# Designing a minibinder against a Devosia DUF6968 domain protein

The surface covered by the binder ran from a pair of strands and their adjoining loops, across a largely hydrophobic helix face, to a short helical stretch, with charged residues scattered along the way. It belongs to a DUF6968 domain-containing protein from an unclassified Devosia, and the binder was a helical miniprotein of 93 residues.

Target sequence: MIIGMRELTAICKSGEHKTVALQLEAPVESEGAWRCWYEIRWPEDEWPAQLTRSFAYGVDSLSAIQMGLMKLGAELHFSSYHKEGKLYWTAGQIGYGVIVPRDARDLLRGEDARYLG

Starting binder: FKLDVDLDLDGNAKEIIELFEKYFRKLVKDNKNPKLAFKFYQVALHLVQLDVLVKIYKIYGKEKAKEIKEKAKKHAEEIVKLIEELYDEIYNN

Computed backbone of the complex, before any changes:
Amino acid sequence: MIIGMRELTAICKSGEHKTVALQLEAPVESEGAWRCWYEIRWPEDEWPAQLTRSFAYGVDSLSAIQMGLMKLGAELHFSSYHKEGKLYWTAGQIGYGVIVPRDARDLLRGEDARYLG
Amino acid sequence: FKLDVDLDLDGNAKEIIELFEKYFRKLVKDNKNPKLAFKFYQVALHLVQLDVLVKIYKIYGKEKAKEIKEKAKKHAEEIVKLIEELYDEIYNN
């Protein structure tokens, strides 16, 4: 079911610090290929709480996990919280410790840019 | 076998991605050759990056449109090449 989790923190418009929940799910084989689903549960801010839910394909379960994790990482880096520097894993540090695909590498900041870039 | 696509981030990107996913599923399902694993891996990786670029385009499109379109087109061309090679090796060998 769930095979990986992490909590990040978003700095909301109000200045409130709220949880962003990350979830990677066990890959499933469907219609000939493997799919690995992920979720990002964004907090309530100026609008109701949002859910990002999608998946990536893989030729096998490991490949699907790899692709799903990279796609989840990219989703974090697309967020306005990331763009505005209002998303963190550990207070006082920038970066989320989640890998991204090559075309999202230019979006990496802080510790992510140092170790994953 | 030839797969003729013309990616347009302003129009048909979703349809083209769905077509690539359909071929990926079919080819994975029908494949009996373990030596093709890296080609399937590369298709999946290009698909993730293409999905990423479609979303980046919606966010930054006018500001970086040329660069994003060039990268997306290159990924689509690689997917086409790999799918054609996989198709030939799976069904013509």

All structures were computed, and each effect came from comparing predicted interfaces, with nothing measured.

At the start, the binder's first helix lay over target E31, G32, A33 and Y57 to V59. Its second helix crossed target M67, K71, F78 and P101, and its third reached target D103. Each step was made on the parent sequence, meaning the best design up to that point, and compared with it. Edited positions are always the binder's.

## Step 1: F24→Q + V52→M

Predicted binding affinity following F24→Q + V52→M turned out far lower. In the first helix, F24 had covered target A33, Y57 and G58, whereas glutamine reached only A33. In the second, methionine extended beyond target F78 to A74, P101, D103 and A104, but binder K55 and I59 lost their hold on F78. Losing the aromatic ring and crowding the neighbours were both plausible costs.

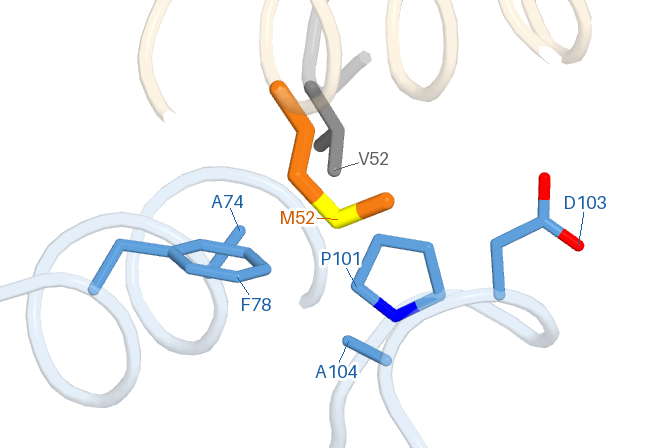
V52→M among target A74, F78, P101, D103 and A104, with the old side chain gray, the new one orange and target residues blue. Each close-up shows one of several predicted models, with close polar atoms joined by dashes; some don't hold up in repeat predictions, and the text doesn't count them.

## Step 2: Y41→F + V48→E

The Y41→F + V48→E change hurt predicted binding. Phenylalanine kept the second helix against target M67 and added S63. V48 had sat against target M67 and P101; glutamate left them for A56, a hydrogen bond to the Y57 backbone and a salt bridge with target K71. These polar gains may not have repaid the cost of putting a charge in a greasy spot, though the missing tyrosine hydroxyl could also have mattered.

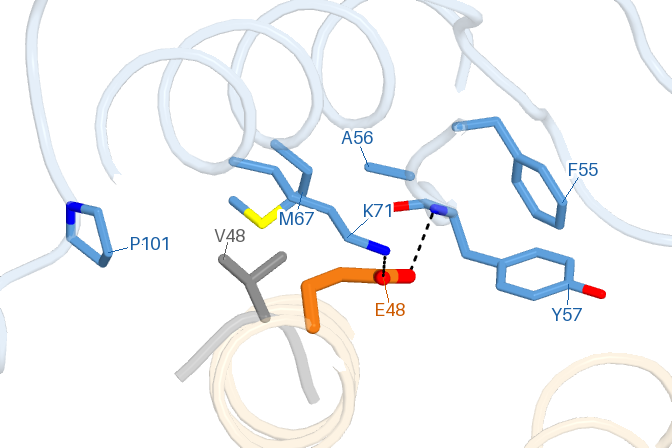
V48→E with target A56, Y57, M67, K71 and P101.

## Step 3: K29→Y + K71→E

In a word, the prediction for K29→Y + K71→E was worse. Tyrosine rested on target G32 as lysine had. Binder K71, in the third helix, had only grazed target D103. Its replacement formed a salt bridge with target R102 but also brought a negative charge near D103, which may have offset the gain.

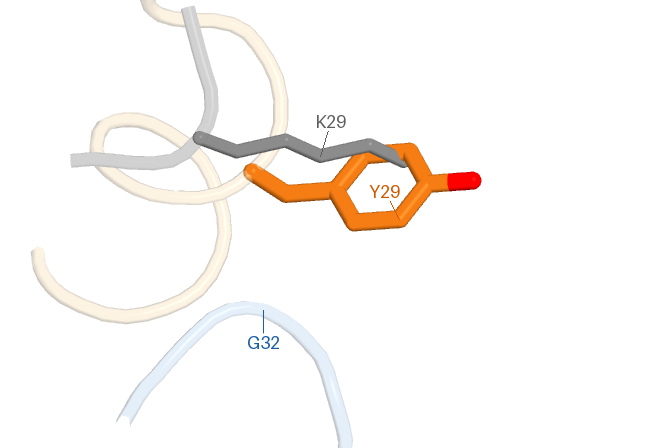
K29→Y beside target G32.

## Step 4: A44→I + V48→I

With A44→I + V48→I, expected affinity fell sharply, and the binder could no longer be placed reliably. Both original residues had faced target M67 from neighbouring turns of the second helix. Enlarging them together probably left too little room for the helix to settle.

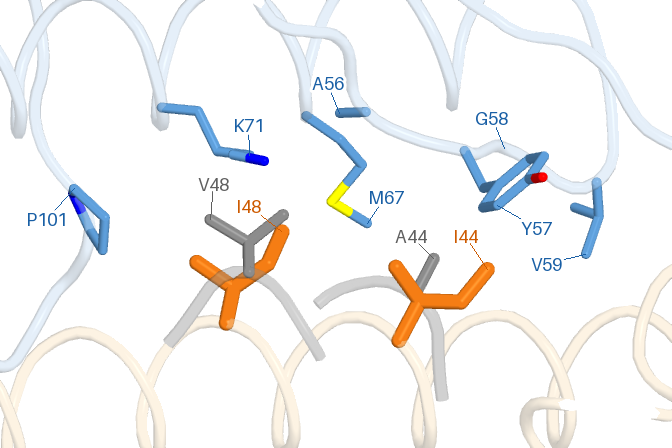
A44→I + V48→I near target Y57, V59, M67, K71 and P101.

## Step 5: F24→I + K55→D

The F24→I + K55→D change badly hurt predicted binding and left the binding position uncertain. It removed the ring over target A33, Y57 and G58, along with the lysine that paired with target E75 and leaned on F78. An aspartate there would be expected to repel E75, so either edit could have been responsible.

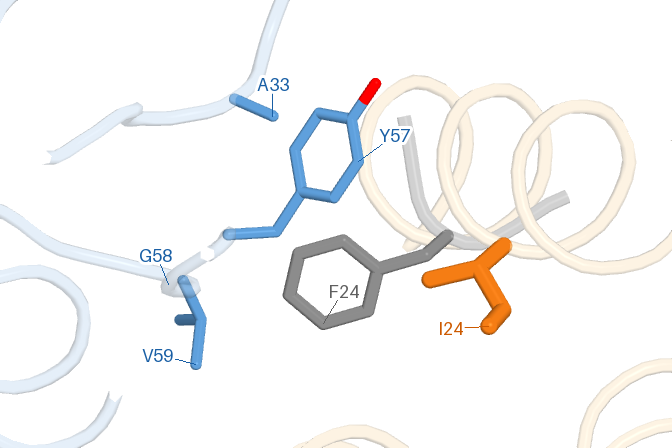
F24→I with target A33, Y57, G58 and V59.

## Step 6: F40→V + Y41→F

The computed verdict on F40→V + Y41→F was worse. Valine still touched target V59, and F41 again met S63 and M67. Further along the second helix, binder V48, L53 and K55 slipped off target P101, D103 and F78 respectively. Small gains at target A33 and A74 apparently did not compensate.

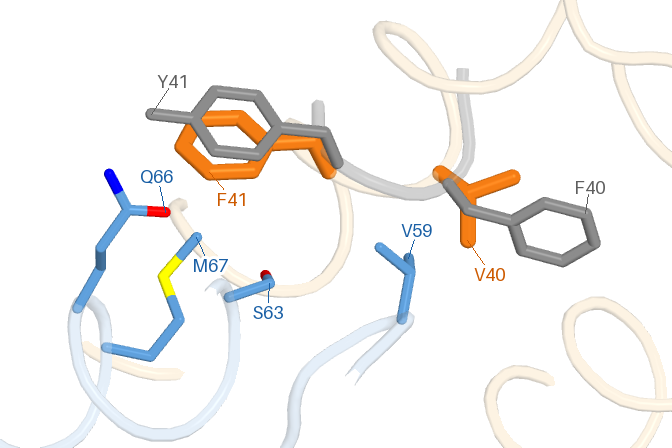
F40→V + Y41→F with target V59, S63, Q66 and M67.

## Step 7: I56→M + L86→V

Predicted affinity after I56→M + L86→V came out higher. Methionine lay against target F78, as isoleucine had, while position 86 in the third helix made no lasting target contact in either form. A flexible, sulfur-containing chain may fit an aromatic ring better, but the contacts did not explain the gain or show which edit supplied it. Both were carried forward into the parent sequence.

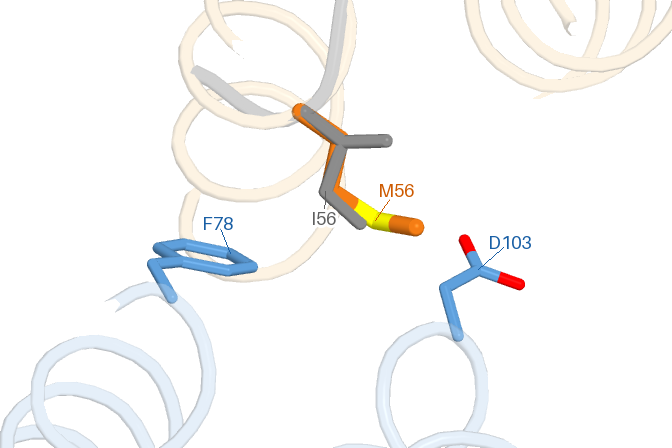
I56→M with target F78 and D103.

## Step 8: F24→E + I59→H

The F24→E + I59→H change greatly weakened predicted binding. Glutamate only brushed target Y57, giving up the broad cover of the phenylalanine, and histidine scarcely reached target F78, where isoleucine had sat. Binder K29 also left target G32. Polar side chains seemed poor substitutes at these hydrophobic ends of the interface.

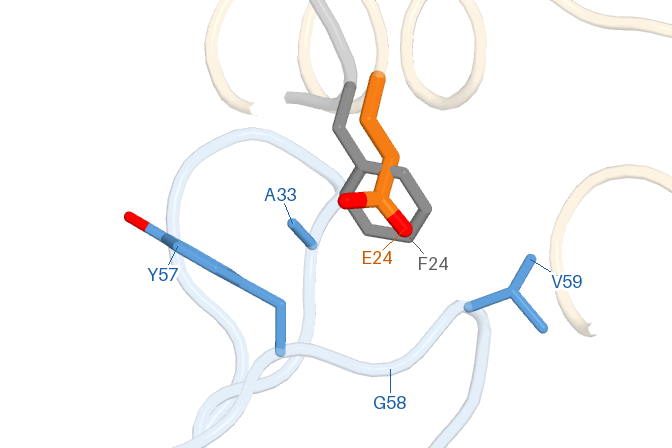
F24→E with target A33, Y57, G58 and V59.

## Step 9: V28→N + Y41→L

Summed up, V28→N + Y41→L was worse in the prediction. Asparagine traded the first helix's hydrophobic contact with target V59 for a hydrogen bond to the G32 backbone. Such a bond may gain little, because both partners must first shed water. Leucine stayed on target M67, though without tyrosine's ring or hydroxyl.

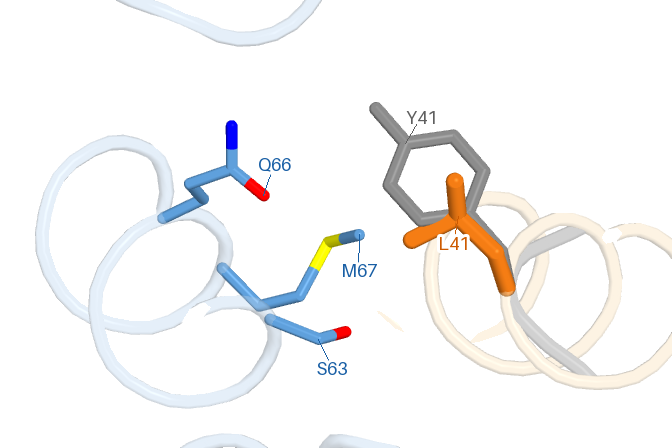
Y41→L with target S63, Q66 and M67.

## Step 10: E21→V + K55→Y

Modelled affinity following E21→V + K55→Y was far lower. Valine still touched target Y57, but binder R25 lost its hydrogen bond to that residue. Tyrosine kept the contact with target F78 and gave up the salt bridge to E75. Lysine probably suited this spot because its hydrocarbon stem and charged tip could serve both neighbours.

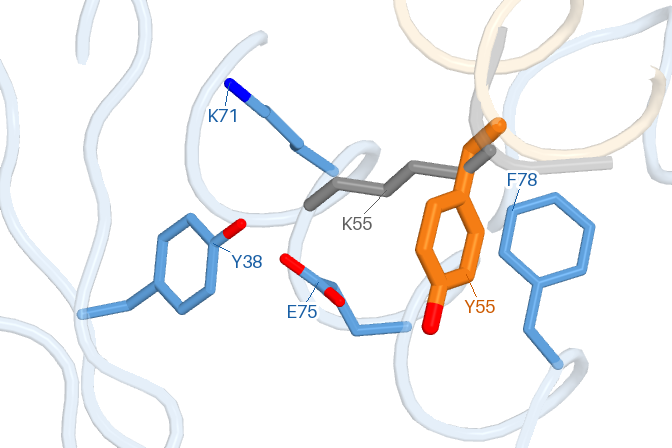
K55→Y with target Y38, K71, E75 and F78.

## Step 11: F24→V + D51→A

The F24→V + D51→A change severely hurt predicted binding, and no dependable complex emerged. Valine offered much less surface to target A33, Y57 and G58, while alanine could not reproduce the second helix's salt bridge to target K71. Every replacement of F24 had now accompanied a large drop, although always alongside another edit.

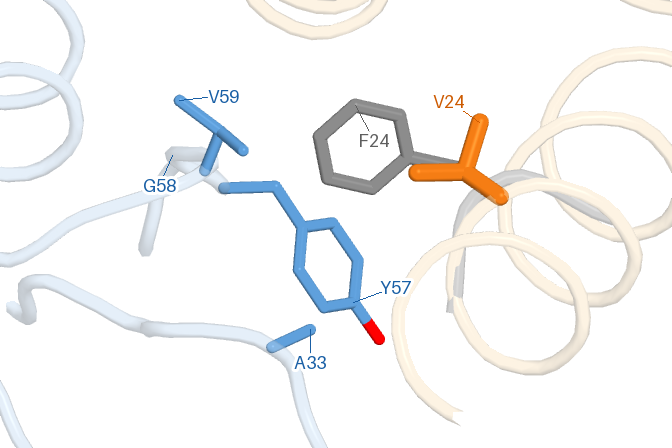
F24→V with target A33, Y57, G58 and V59.

## Step 12: K14→E + A44→S

In a word, the prediction for K14→E + A44→S was neutral. Position 14, in the first helix, stayed clear of the target, and serine touched target M67 as alanine had. Set beside the isoleucine of step 4, this suggested that size mattered more than slight polarity at position 44. Neither edit was kept.

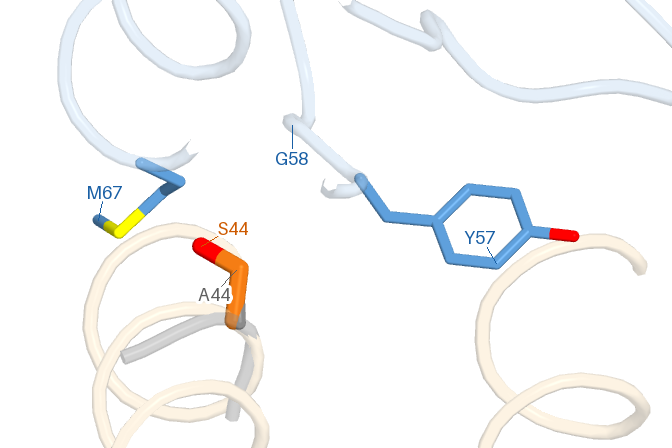
A44→S with target Y57, G58 and M67.

## Step 13: R25→V + V28→P

Expected affinity following R25→V + V28→P turned out far lower. Arginine had formed a salt bridge with target E31 and a hydrogen bond with Y57; valine merely touched E31 and A33. Proline lost target V59 and may have distorted the first helix. Binder F24 came away from its patch, while binder F20 and E21 made new contacts with Y57, suggesting that the helix had shifted.

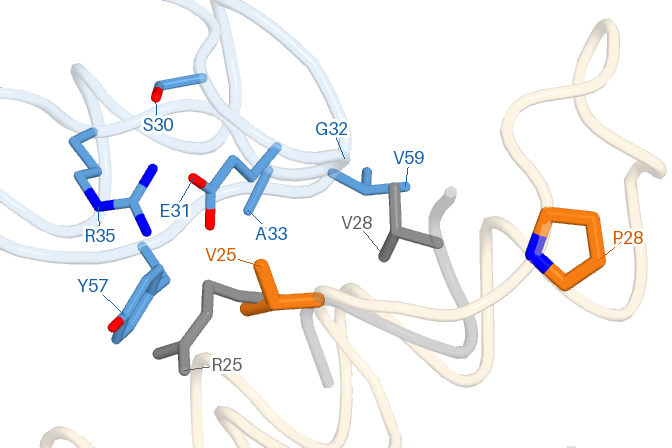
R25→V + V28→P with target E31, G32, A33, R35, Y57 and V59.

## Step 14: Y41→L + M56→I

The Y41→L + M56→I change reduced predicted binding. Leucine remained on target M67 and the restored isoleucine on F78, so the contacts offered little explanation. The result fitted a preference for Y41, for M56 or for both.

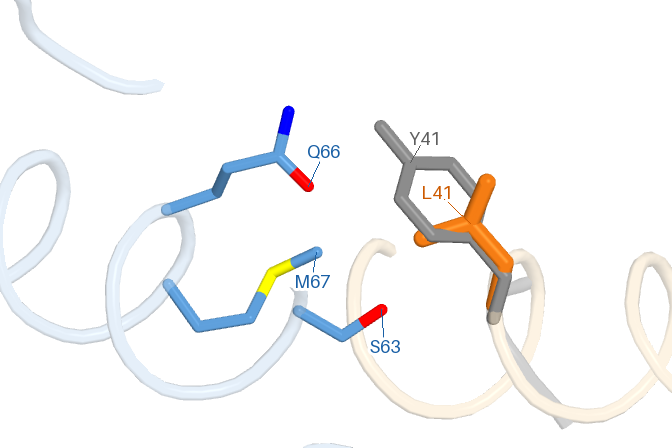
Y41→L beside target S63, Q66 and M67.

## Step 15: R25→H + L53→K

The computed verdict on R25→H + L53→K was worse. Histidine hydrogen-bonded to target E31 and R35 but lacked arginine's salt bridge and its hold on Y57. New salt bridges joined binder K53 to target D103 and binder K29 to E31, while the one between binder D51 and target K71 disappeared. Binder F24 also left target A33, so the new charge pairs seemed to come at the expense of the existing fit.

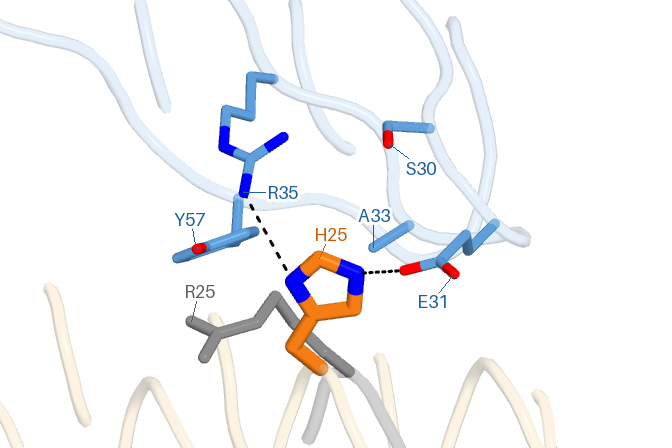
R25→H with target E31, A33, R35 and Y57.

## Step 16: R25→I + K29→N

Predicted affinity after R25→I + K29→N came out lower. Isoleucine lay on target G32 and A33, abandoning E31 and Y57, and asparagine added a hydrogen bond to the G32 backbone. As in step 13, binder F24 lifted off its patch. R25 therefore appeared to help position that ring, despite sitting near the positive charge of target R35.

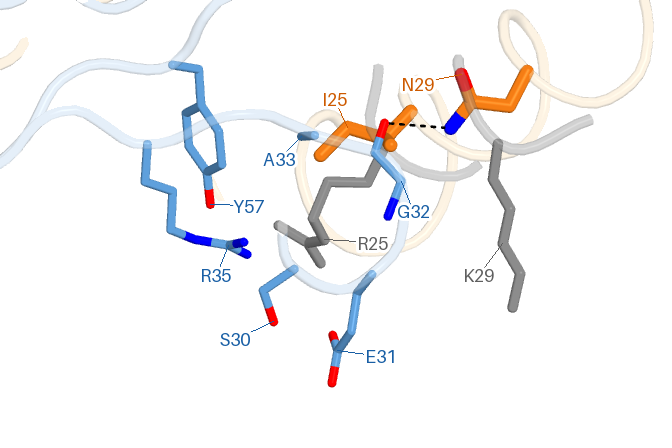
R25→I + K29→N with target E31, G32, A33, R35 and Y57.

## Step 17: F40→L + A65→P

The F40→L + A65→P change helped predicted binding. Leucine made only faint contact with target V59, but binder F24 and Y41 now reached it, and binder V28 gained target A33. Removing the ring may have let these neighbours close in. Shrinking alone was not a sufficient explanation, since valine had been part of a worse design in step 6, where Y41 was also replaced. Proline, in the third helix and away from the target, could have contributed indirectly. Both edits joined the parent sequence.

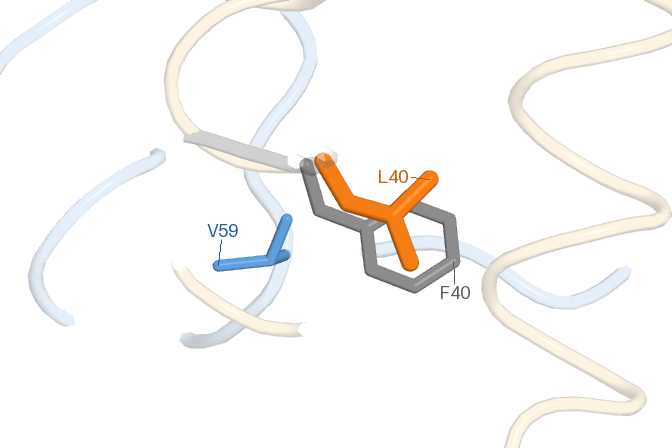
F40→L beside target V59.

## Step 18: D4→G + Q49→F

Summed up, D4→G + Q49→F was worse in the prediction. Position 4, in a loop, had no stable target contact. Phenylalanine kept the second helix's contact with target P101 and added D103, but binder V48 lost P101, Y41 lost target V59 and V28 lost target A33. The bulky ring may have nudged the binder out of its closer fit.

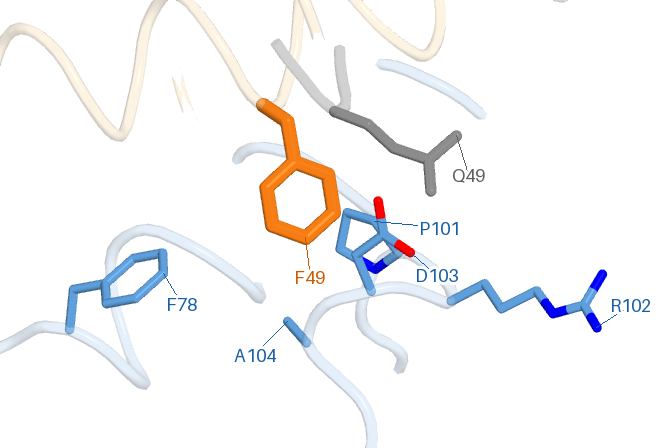
Q49→F with target F78, P101, R102, D103 and A104.

## Step 19: L53→E + H75→D

Modelled affinity following L53→E + H75→D was lower. Binder L53 had rested on target D103, and H75 had hydrogen-bonded to it from the third helix. Both replacements put negative charge beside that aspartate, making repulsion a likely cause. Binder Q49 and K71 formed new hydrogen bonds there, but hydrophobic contacts with target V59, F78 and P101 were lost.

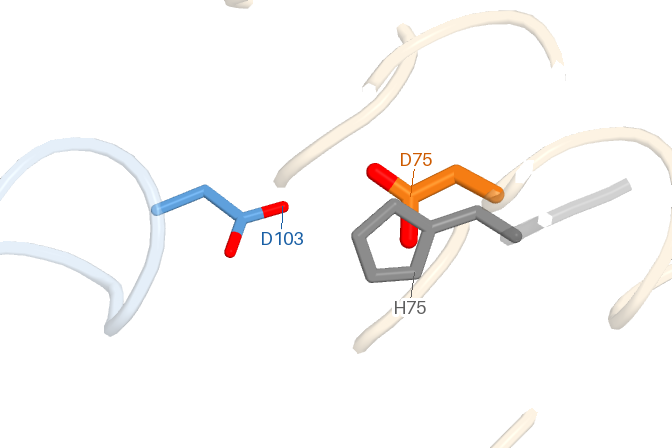
H75→D beside target D103.

## The resulting design

The best design was the one from step 17, carrying F40→L + I56→M + A65→P + L86→V. Its predicted binding was far better than that of the starting binder, and its interface was modelled with confidence.

Final binder: FKLDVDLDLDGNAKEIIELFEKYFRKLVKDNKNPKLAFKLYQVALHLVQLDVLVKMYKIYGKEKPKEIKEKAKKHAEEIVKLIEEVYDEIYNN

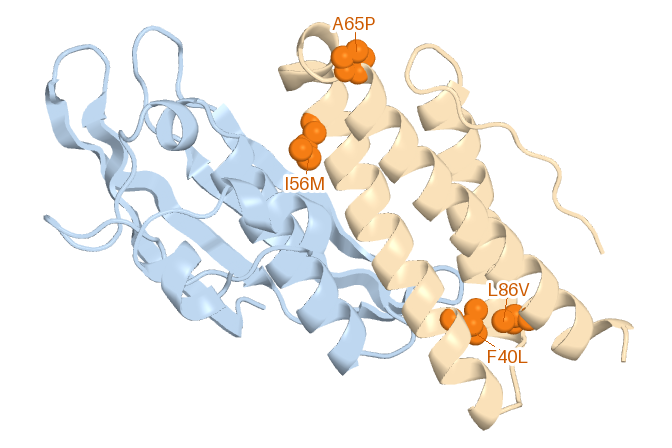
The whole final complex, with the target pale blue, the binder pale orange and the side chains that differ from the start as orange spheres.

## What the target wants from a binder

Because edits came in pairs, preferences at single positions remained inferences. In the first helix, the predictions favored an aromatic F24 over target A33 and Y57 to V59, a long, positive R25 reaching E31 and Y57, and a hydrophobic V28.

In the second helix, they favored Y41, a small residue at 44 and a compact, nonpolar V48 around target M67, which binder L45 also covered. The best design had leucine at 40 and surrounded target F78 with hydrophobic V52, M56 and I59. Charge was favored where it complemented the target, with binder D51 facing target K71 and binder K55 facing E75. Near target D103, the favored binder residues were L53 and the hydrogen-bonding H75.

The predictions argued against replacing F24 or R25, adding bulk at 44, 48 or 49, placing acids near target D103, and trading hydrophobic fit for a new salt bridge or hydrogen bond.